# Study guide: a three-helix minibinder on a PhnB-type protein

The target is a PhnB protein from Burkholderiaceae, annotated as a putative DNA-binding 3-demethylubiquinone-9 3-methyltransferase domain protein; the sequence used may be only one domain of it. Every structure and every change in binding described here comes from computer modelling, not from a laboratory test.

Target sequence: MQLDTYLFYHGDCADALALYQAAFGAQIHTLVRFRDTPDAANVPPEWHDKVMHGVFSVGPNAIMVSDGQFGQPRREYSGFTLSIAADDAASGERVFTTLSDGGDILTPWQSTFFTQGFGMVKDRFGVPWLINVVHPEEAAAA

Starting binder sequence: MDYAKMSEEELFDESIKQQKVYAEAVKSASPEEKKELAKEAAKSLAEIGKYSEPADAFNQEFLKYLEKQ

Modelled complex:
């Protein structure tokens, strides 16, 4: 039995994957566009290059992605966040800064006495992210 | 203190202010006192969390840190 996350975009899924590759080195395992499916003839030409199904990973975890069916309205994400545990302050800040391009910063990137960095951002596709750096003592022990 | 009128930045700053008070208090606390301080911190920071989900998430990370002290 396996649990997976499935994120739906609205024609911009490929751009989202490019952002995630730039931000945290997402590995793309699967990418199927609507033009390459058996049902392509029933999909309007303007949706042929959109992502029917994709899979990317960050470490051991995989996330499924899609642009969904043609004609569906863009939906807002609420009630969850994708959490990234960064290995150090430099990588955490880079991930946060890259994900925040064109998005909405919910909590500014900052360090304080108990963490080397914390920030929350909704990327330009509406996906909410939380980036945190492990406590310095725990990071050193690794 | 009227959290409903505060910006996200102000709620974040107020959170840090309260976190520093509790982090200082646990430095000289007994194990039993640390347990009570953790409960007080959770209750006090939760009032801020009612008005900001980002601040609430930030305060949860602090509470994990505080438990390890």
């Amino acid at each position: 039995m396996q649990l997976d996350t499935y994120l739906f975009y609205h024609g911009d899924c490929a751009d989202a994957l490019a952002l995630y590759q730039a931000a945290f080195g997402a590995q793309i395992h699967t990418l199927v566009r609507f033009r390459d499916t058996p049902d392509a003839a029933n999909v309007p030409p303007e949706w042929h290059d959109k992502v029917m199904h994709g899979v990317f990973s960050v470490g051991p975890n995989a996330i499924m992605v899609s642009d969904g069916q043609f004609g569906q309205p863009r939906r807002e994400y609420s009630g969850f966040t994708l959490s990234i545990a960064a290995d150090d302050a430099a990588s955490g800040e880079r991930v946060f800064t890259t994900l925040s391009d064109g998005g909405d910063i919910l909590t500014p990137w900052q360090s304080t006495f108990f963490t080397q960095g914390f920030g929350m951002v909704k990327d330009r596709f509406g996906v909410p992210w939380l980036i945190n750096v492990v406590h310095p003592e725990e990071a050193a022990a690794a | 203190m009227d959290y409903a009128k505060m910006s996200e930045e102000e709620l974040f700053d107020e959170s840090i202010k309260q976190q520093k008070v509790y982090a200082e208090a646990v430095k000289s606390a007994s194990p039993e006192e640390k347990k009570e301080l953790a409960k007080e911190a959770a209750k006090s920071l939760a009032e801020i969390g009612k008005y900001s989900e980002p601040a609430d998430a930030f305060n949860q990370e602090f509470l994990k840190y505080l438990e390890k002290q």

The starting design is a 69-residue minibinder that lays its first and third helices on the target. In the model, helix 1 places Phe12 on the target's Thr107 and Gln110, Gln19 on Phe113 and Phe114, and Lys20 and Ala23 on Phe113. Helix 3 covers more ground. Its Pro54 touches the target's Leu106, Ala57 touches Met120, and Phe58 reaches Thr112, Phe114 and Phe118. Further along, Glu61 contacts Phe118 and hydrogen-bonds to Asn132, Phe62 rests on Phe113 and Phe114, Tyr65 meets Phe114 and His135, and Lys68 forms a salt bridge with Glu138. The target surface is therefore mostly greasy and aromatic, with polar and acidic groups toward one end. Each candidate below is compared with the parent sequence, meaning the best design so far.

1. Could you say whether A23L, a replacement on helix 1 of the starting design, is likely to hurt the interaction with the target? Yes, it likely hurts it: the candidate is predicted to bind less well than the parent sequence. Ala23 is a small residue resting against the target's Phe113. With leucine there, the model no longer places the side chain with confidence, so no dependable contact replaces the old one. Leucine is just as greasy as alanine but considerably larger, and a likely reason is that this spot has little room for the extra bulk. The parent sequence keeps Ala23.

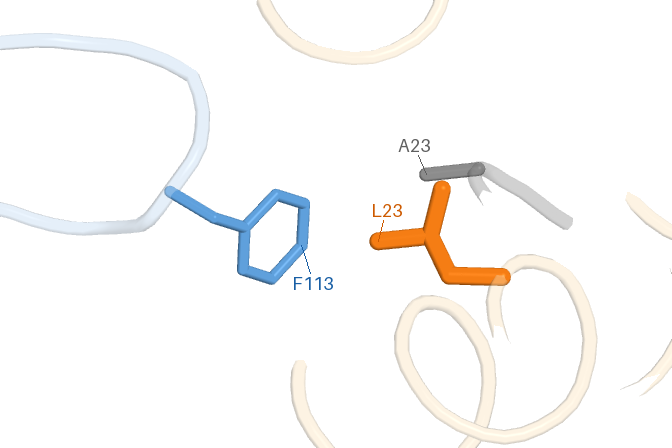
Close-up of A23L with the target's Phe113; the old side chain is gray, the new one orange and the target's residues blue. The close-ups each come from a single predicted structure, whose polar contacts are dashed; only those that persist from model to model count as bonds in the text.

2. Compare the K68W variant, changed near the end of helix 3, with the parent sequence: which is predicted to bind the target more tightly? The K68W variant, by a plain margin. Lys68 forms a salt bridge with the target's Glu138. Trp68 gives up that charge pairing and instead lies against His135, Glu137 and Glu138. The broad aromatic surface probably makes up for the lost charge by touching more of the target. Small shifts appear elsewhere too: Phe12 picks up Pro108, Phe58 trades Thr112 for Gln110, Glu61 adds Phe114, and Lys20 loses Phe113. K68W is carried forward into the parent sequence.

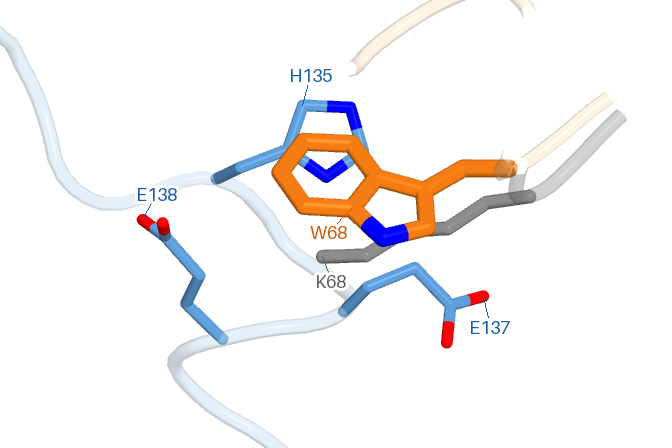
Close-up of K68W with the target's His135, Glu137 and Glu138.

3. Thinking about I16F on helix 1 together with F62Y on helix 3: are they worth it? Probably not; binding is predicted to fall. Ile16 has only a marginal contact with the target's Gln110, while Phe16 sits against Thr112. Residue 62 touches Phe113 and Phe114 both before and after, as phenylalanine or as tyrosine. Lys20 regains Phe113, and Phe12 loses Pro108. On contacts alone the candidate looks no poorer, so they do not explain the result. Because the two replacements arrive together, neither can be blamed on this evidence. The parent sequence stays as it was, with Ile16 and Phe62.

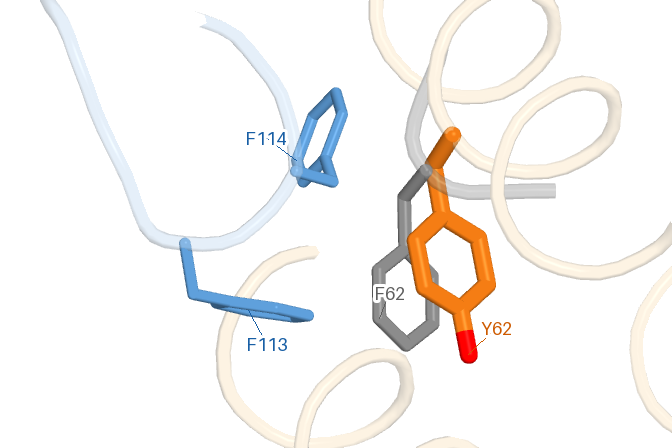
Close-up of F62Y with the target's Phe113 and Phe114.

4. Predict the consequence of P54E plus F58M, both on helix 3, for target engagement. Probably much weaker engagement. In the parent, Pro54 lies on the target's Leu106, and Phe58 covers Gln110, Phe114 and Phe118. In the candidate, neither Glu54 nor Met58 is placed with confidence, so both patches lose their dependable contacts. One plausible contributor is the negative charge that glutamate brings to a greasy patch. The pair is not separated, however, so the share owed to methionine remains unknown. Both replacements are dropped.

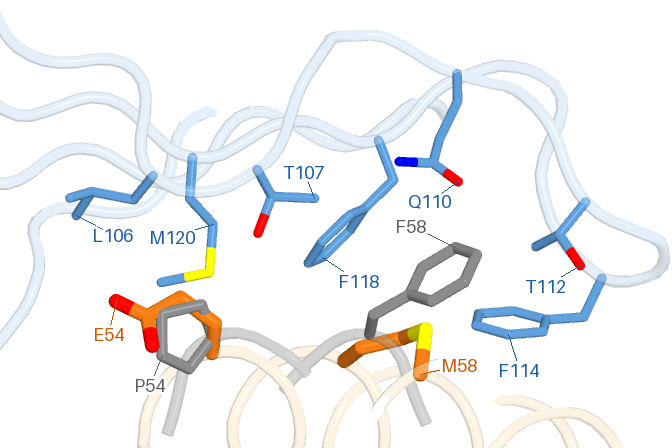
Close-up of P54E and F58M with the target's Leu106, Thr107, Gln110, Thr112, Phe114, Phe118 and Met120.

5. Could you say whether Q19M on helix 1 with E61Y on helix 3 is a favourable change for binding the target? No, unfavourable: a large loss is predicted. Met19 keeps the contacts of Gln19 with the target's Phe113 and Phe114. Glu61 starts out against Phe114 and Phe118 with a hydrogen bond to Asn132. Tyr61 touches Phe114, Thr115, Phe118 and Asn132, and its side chain hydrogen-bonds to the backbone of Val133. Phe58 loses Gln110. Tyrosine thus makes more contacts than glutamate, yet the candidate fares far worse, which shows that a longer contact list need not mean better predicted binding. The loss of the acidic group at 61 may matter, but the two replacements are not tested apart. The parent sequence keeps Gln19 and Glu61.

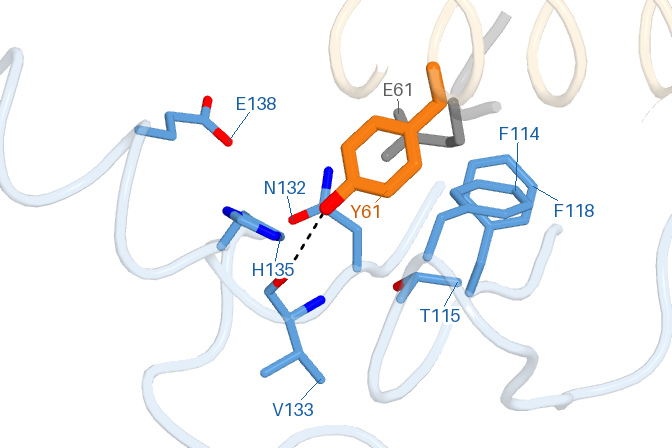
Close-up of E61Y with the target's Phe114, Thr115, Phe118, Asn132, Val133, His135 and Glu138.

6. Is the pair A38I, on helix 2, and E61D, on helix 3, likely to hurt the interaction with the target? No, it should actually help: a plain gain is predicted. Residue 38 has no steady contact with the target as either alanine or isoleucine. At 61, aspartate keeps the acid and the contacts with Phe114 and Phe118, and it hydrogen-bonds to His135 as well as Asn132. Around it, Ile16 and Lys20 gain Phe113 and Phe58 swaps Gln110 for Thr112, while Phe12 loses Pro108 and Tyr65 loses Phe113. The extra polar contact makes E61D a reasonable source of the gain, but A38I could contribute through the binder's own packing, and no candidate isolates either one. Both are carried forward, joining K68W.

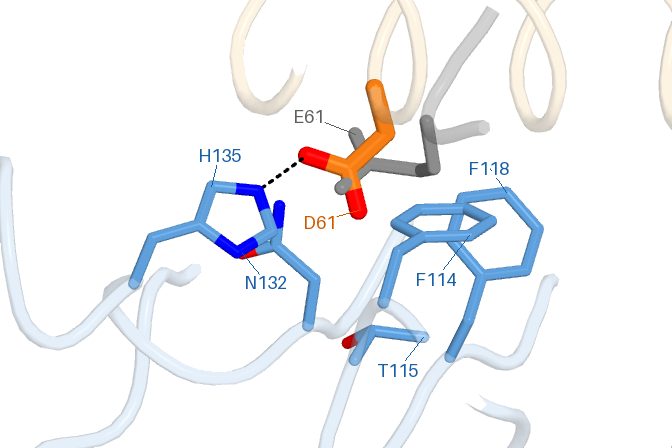
Close-up of E61D with the target's Phe114, Thr115, Phe118, Asn132 and His135.

7. Compare the A57L and F62I variant, changed twice on helix 3, with the parent sequence: which is predicted to bind the target more tightly? The parent does, by a wide margin. Ala57 rests on the target's Met120, and Phe62 covers Phe113 and Phe114. Neither Leu57 nor Ile62 is given a confident position in the model. The candidate puts a larger side chain at 57 and removes an aromatic ring at 62, and either change could plausibly be costly. Arriving together, they cannot be ranked against each other. The parent sequence keeps Ala57 and Phe62.

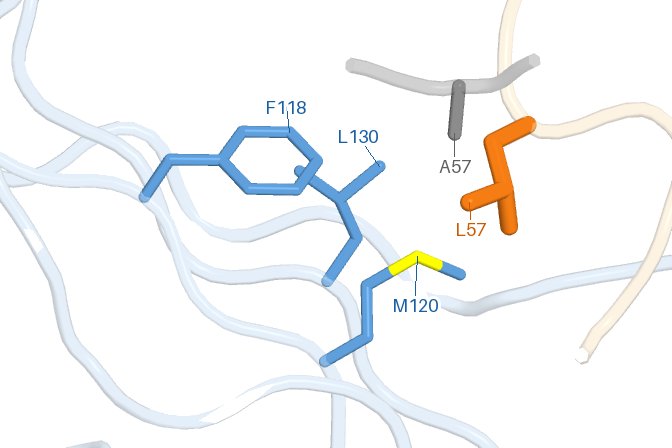
Close-up of A57L, with the variant laid onto the earlier design's pose, and the target's Phe118, Met120 and Leu130.

8. Thinking about P54R with F62I, again both on helix 3: are they worth it? Probably not; binding is predicted to fall sharply. In the current parent, Pro54 touches the target's Leu106, Thr107 and Met120, and Phe62 sits on Phe113 and Phe114. Arg54 and Ile62 both lack a confident placement. Arginine would bring a positive charge to a mostly greasy patch, which may be unwelcome, but the loss of the aromatic ring at 62 is an equally open explanation. The parent sequence is unchanged.

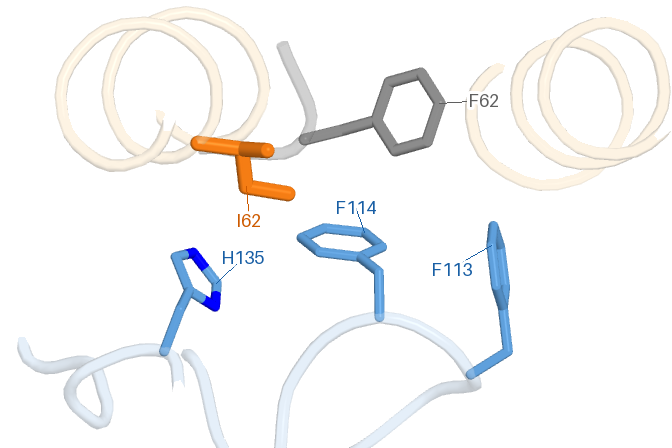
Close-up of F62I, with the variant laid onto the earlier design's pose, and the target's Phe113, Phe114 and His135.

9. Predict the consequence of F62L, a single replacement on helix 3, for target engagement. Probably much weaker engagement. Phe62 lies against the target's Phe113 and Phe114, and Leu62 has no confident position there. This time nothing else changes, so the predicted loss belongs to position 62 itself. Leucine is still greasy, so greasiness alone seems not to be enough; the likely missing feature is the aromatic ring that faces two target phenylalanines. Phe62 stays.

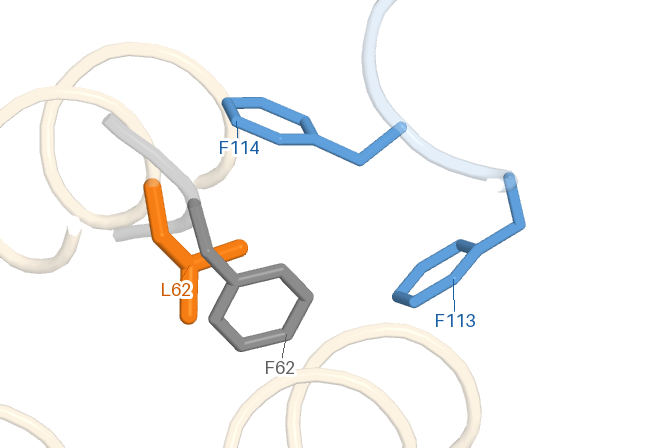
Close-up of F62L with the target's Phe113 and Phe114.

10. Could you say whether I16F on helix 1 combined with A57I on helix 3 is a favourable change for binding the target? No, unfavourable, and strongly so in the prediction. Ile16 now rests on the target's Phe113, and Ala57 on Met120. In the candidate, neither Phe16 nor Ile57 is placed with confidence. Both replacements add bulk to positions that already touch the target, so crowding is a fair guess, though the pair does not reveal which position suffers more. The parent sequence keeps Ile16 and Ala57.

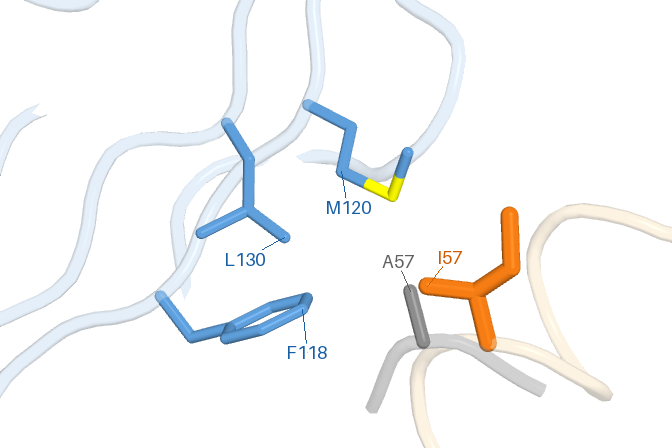
Close-up of A57I with the target's Phe118, Met120 and Leu130.

11. Is the helix 3 pair P54V and F58L likely to hurt the interaction with the target? No, it should actually help; a plain gain is predicted. Val54 keeps all the contacts of Pro54, namely the target's Leu106, Thr107 and Met120. Leu58 holds on to Phe114 and Phe118 but gives up Thr112, which Ile16 now touches. Phe12 loses Thr107. Both new side chains are uncharged and greasy, which suits the surface they face, but the contact list barely grows and does not explain why the candidate does better. The credit belongs to the pair. Both are carried forward, so the parent sequence now holds K68W, A38I, E61D, P54V and F58L.

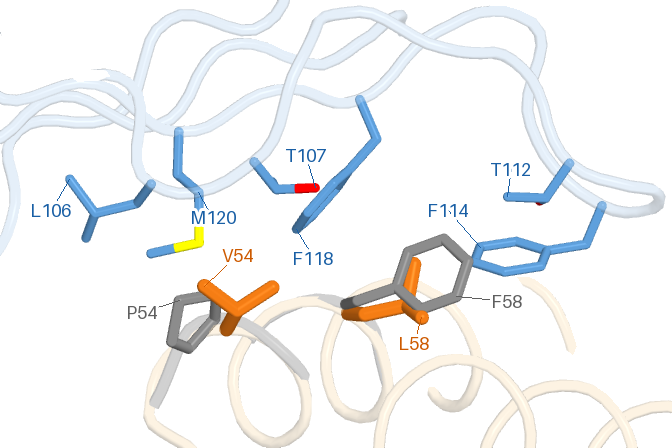
Close-up of P54V and F58L with the target's Leu106, Thr107, Thr112, Phe114, Phe118 and Met120.

12. Compare the Y65L variant, changed on helix 3, with the parent sequence: which is predicted to bind the target more tightly? The parent does, by a wide margin. Tyr65 touches the target's Phe114 and His135, and Leu65 touches the same two residues. Phe12 even gains Thr112. The contact list therefore does not account for the drop. What does change is the side chain's character, since leucine lacks both the aromatic ring and the hydroxyl of tyrosine, and one or both probably matter beside a phenylalanine and a histidine. Tyr65 stays.

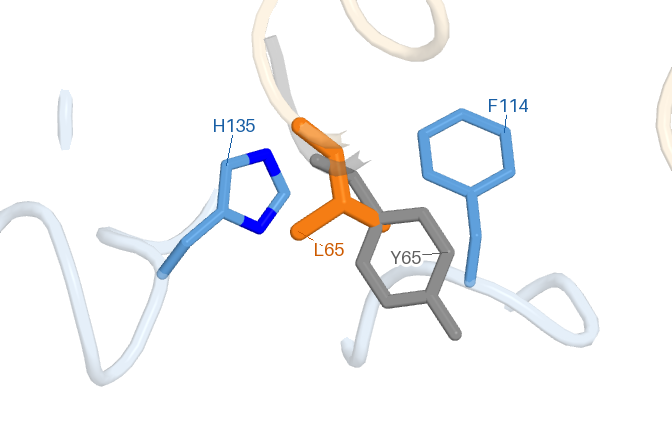
Close-up of Y65L with the target's Phe114 and His135.

13. Thinking about Y22F on helix 1: is it worth it? Not for binding; no real change is expected. Neither Tyr22 nor Phe22 has a steady contact with the target. The replacement removes one hydroxyl group and keeps the ring, and away from the interface that probably matters little to binding. With no predicted advantage, it is not carried forward, and the parent sequence keeps Tyr22.

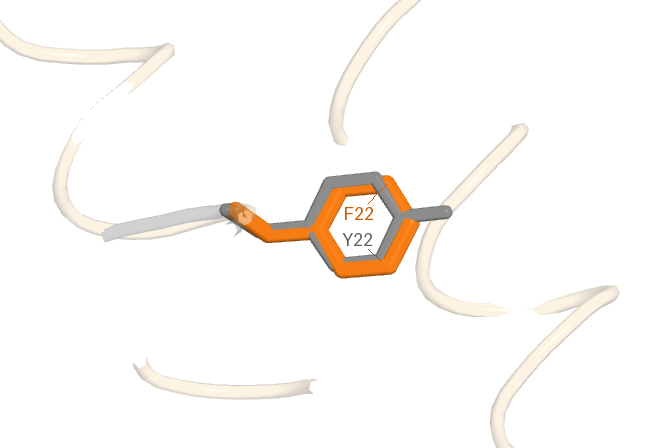
Close-up of Y22F, where no target residue is close enough to be drawn.

14. Predict the consequence of I16F, alone on helix 1, for target engagement. Probably much weaker engagement. Ile16 touches the target's Thr112 and Phe113, whereas Phe16 keeps only Phe113. Tested by itself, the replacement is clearly costly in this parent sequence. Phenylalanine is larger than isoleucine, so a poor fit in the space available is the likely reason. Ile16 stays.

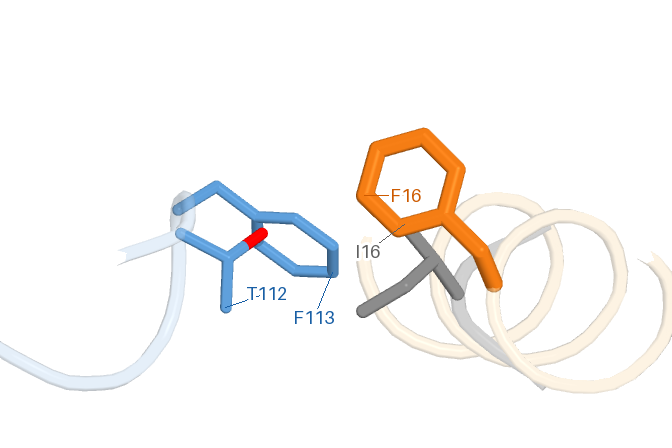
Close-up of I16F with the target's Thr112 and Phe113.

15. Could you say whether K64L on helix 3 is a favourable change for binding the target? No, unfavourable: a large loss is predicted. Lys64 rests on the target's Glu138 and forms a salt bridge with it. Leu64 touches His135 instead and cannot pair with the acid. Losing a positive charge opposite a negative one is the likely reason. Lys64 stays.

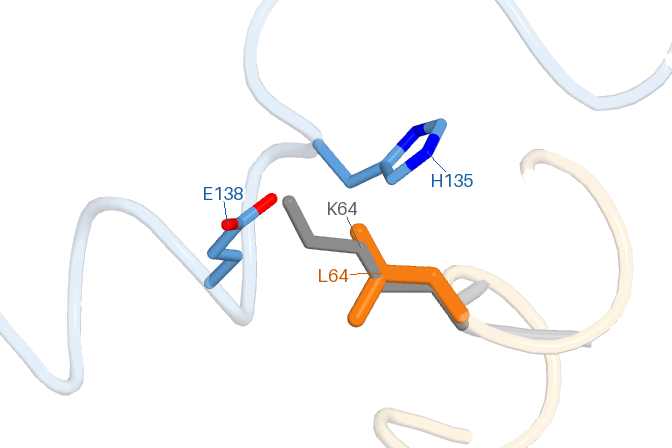
Close-up of K64L with the target's His135 and Glu138.

16. Is F62K, on helix 3, likely to hurt the interaction with the target? Yes, it likely hurts it, and badly. Phe62 covers the target's Phe113 and Phe114, while Lys62 has no confident position. The replacement swaps an aromatic ring for a flexible, charged chain, probably a poor match for two phenylalanines. Phe62 stays, and the parent sequence is unchanged.

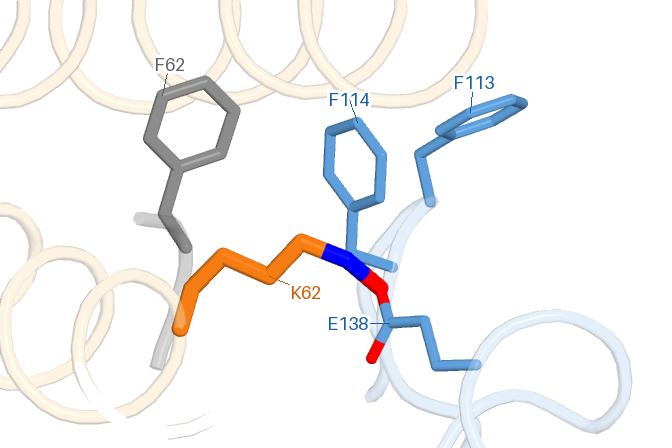
Close-up of F62K with the target's Phe113, Phe114 and Glu138.

The best design overall is therefore the one carrying K68W, A38I, E61D, P54V and F58L, and it is predicted to bind far better than the starting design.

Final binder sequence: MDYAKMSEEELFDESIKQQKVYAEAVKSASPEEKKELIKEAAKSLAEIGKYSEVADALNQDFLKYLEWQ

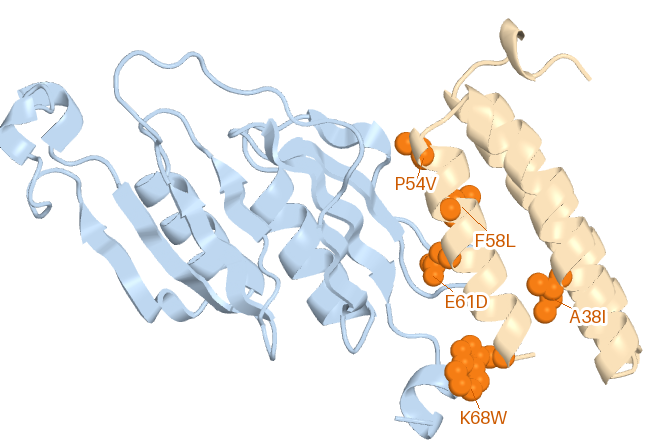
The whole final complex, with the target in pale blue, the binder in pale orange and the side chains that differ from the start as orange spheres.

What does this target want from a binder? The predictions favor a helix that keeps an aromatic residue at its center. Phe62, facing the target's Phe113 and Phe114, is the clearest case: leucine and lysine each fail there alone, and isoleucine appears only in failing pairs. Tyrosine at 62 is unresolved, since it was tried only beside I16F. Tyr65, by Phe114 and His135, also looks worth keeping, as leucine is costly there.

Toward the target's acidic end, the predictions favor Lys64 for its salt bridge with Glu138, and a broad tryptophan at 68 over the original lysine. Position 61 seems to suit a short acid near Asn132 and His135, though aspartate's gain came alongside A38I and tyrosine's failure alongside Q19M.

At 54 and 58, the pair of valine and leucine is favored beside Leu106, Met120, Phe114 and Phe118. Charged residues at 54 appear only in failing pairs, so avoiding them is sensible but unproven. Bulk deserves caution on the tighter positions: Ala23 loses out to leucine and Ile16 to phenylalanine, each in a single replacement, while larger residues at 57 fail only in company. Finally, contact counts alone are a poor guide, because Y65L keeps its contacts and is still predicted to bind much less well.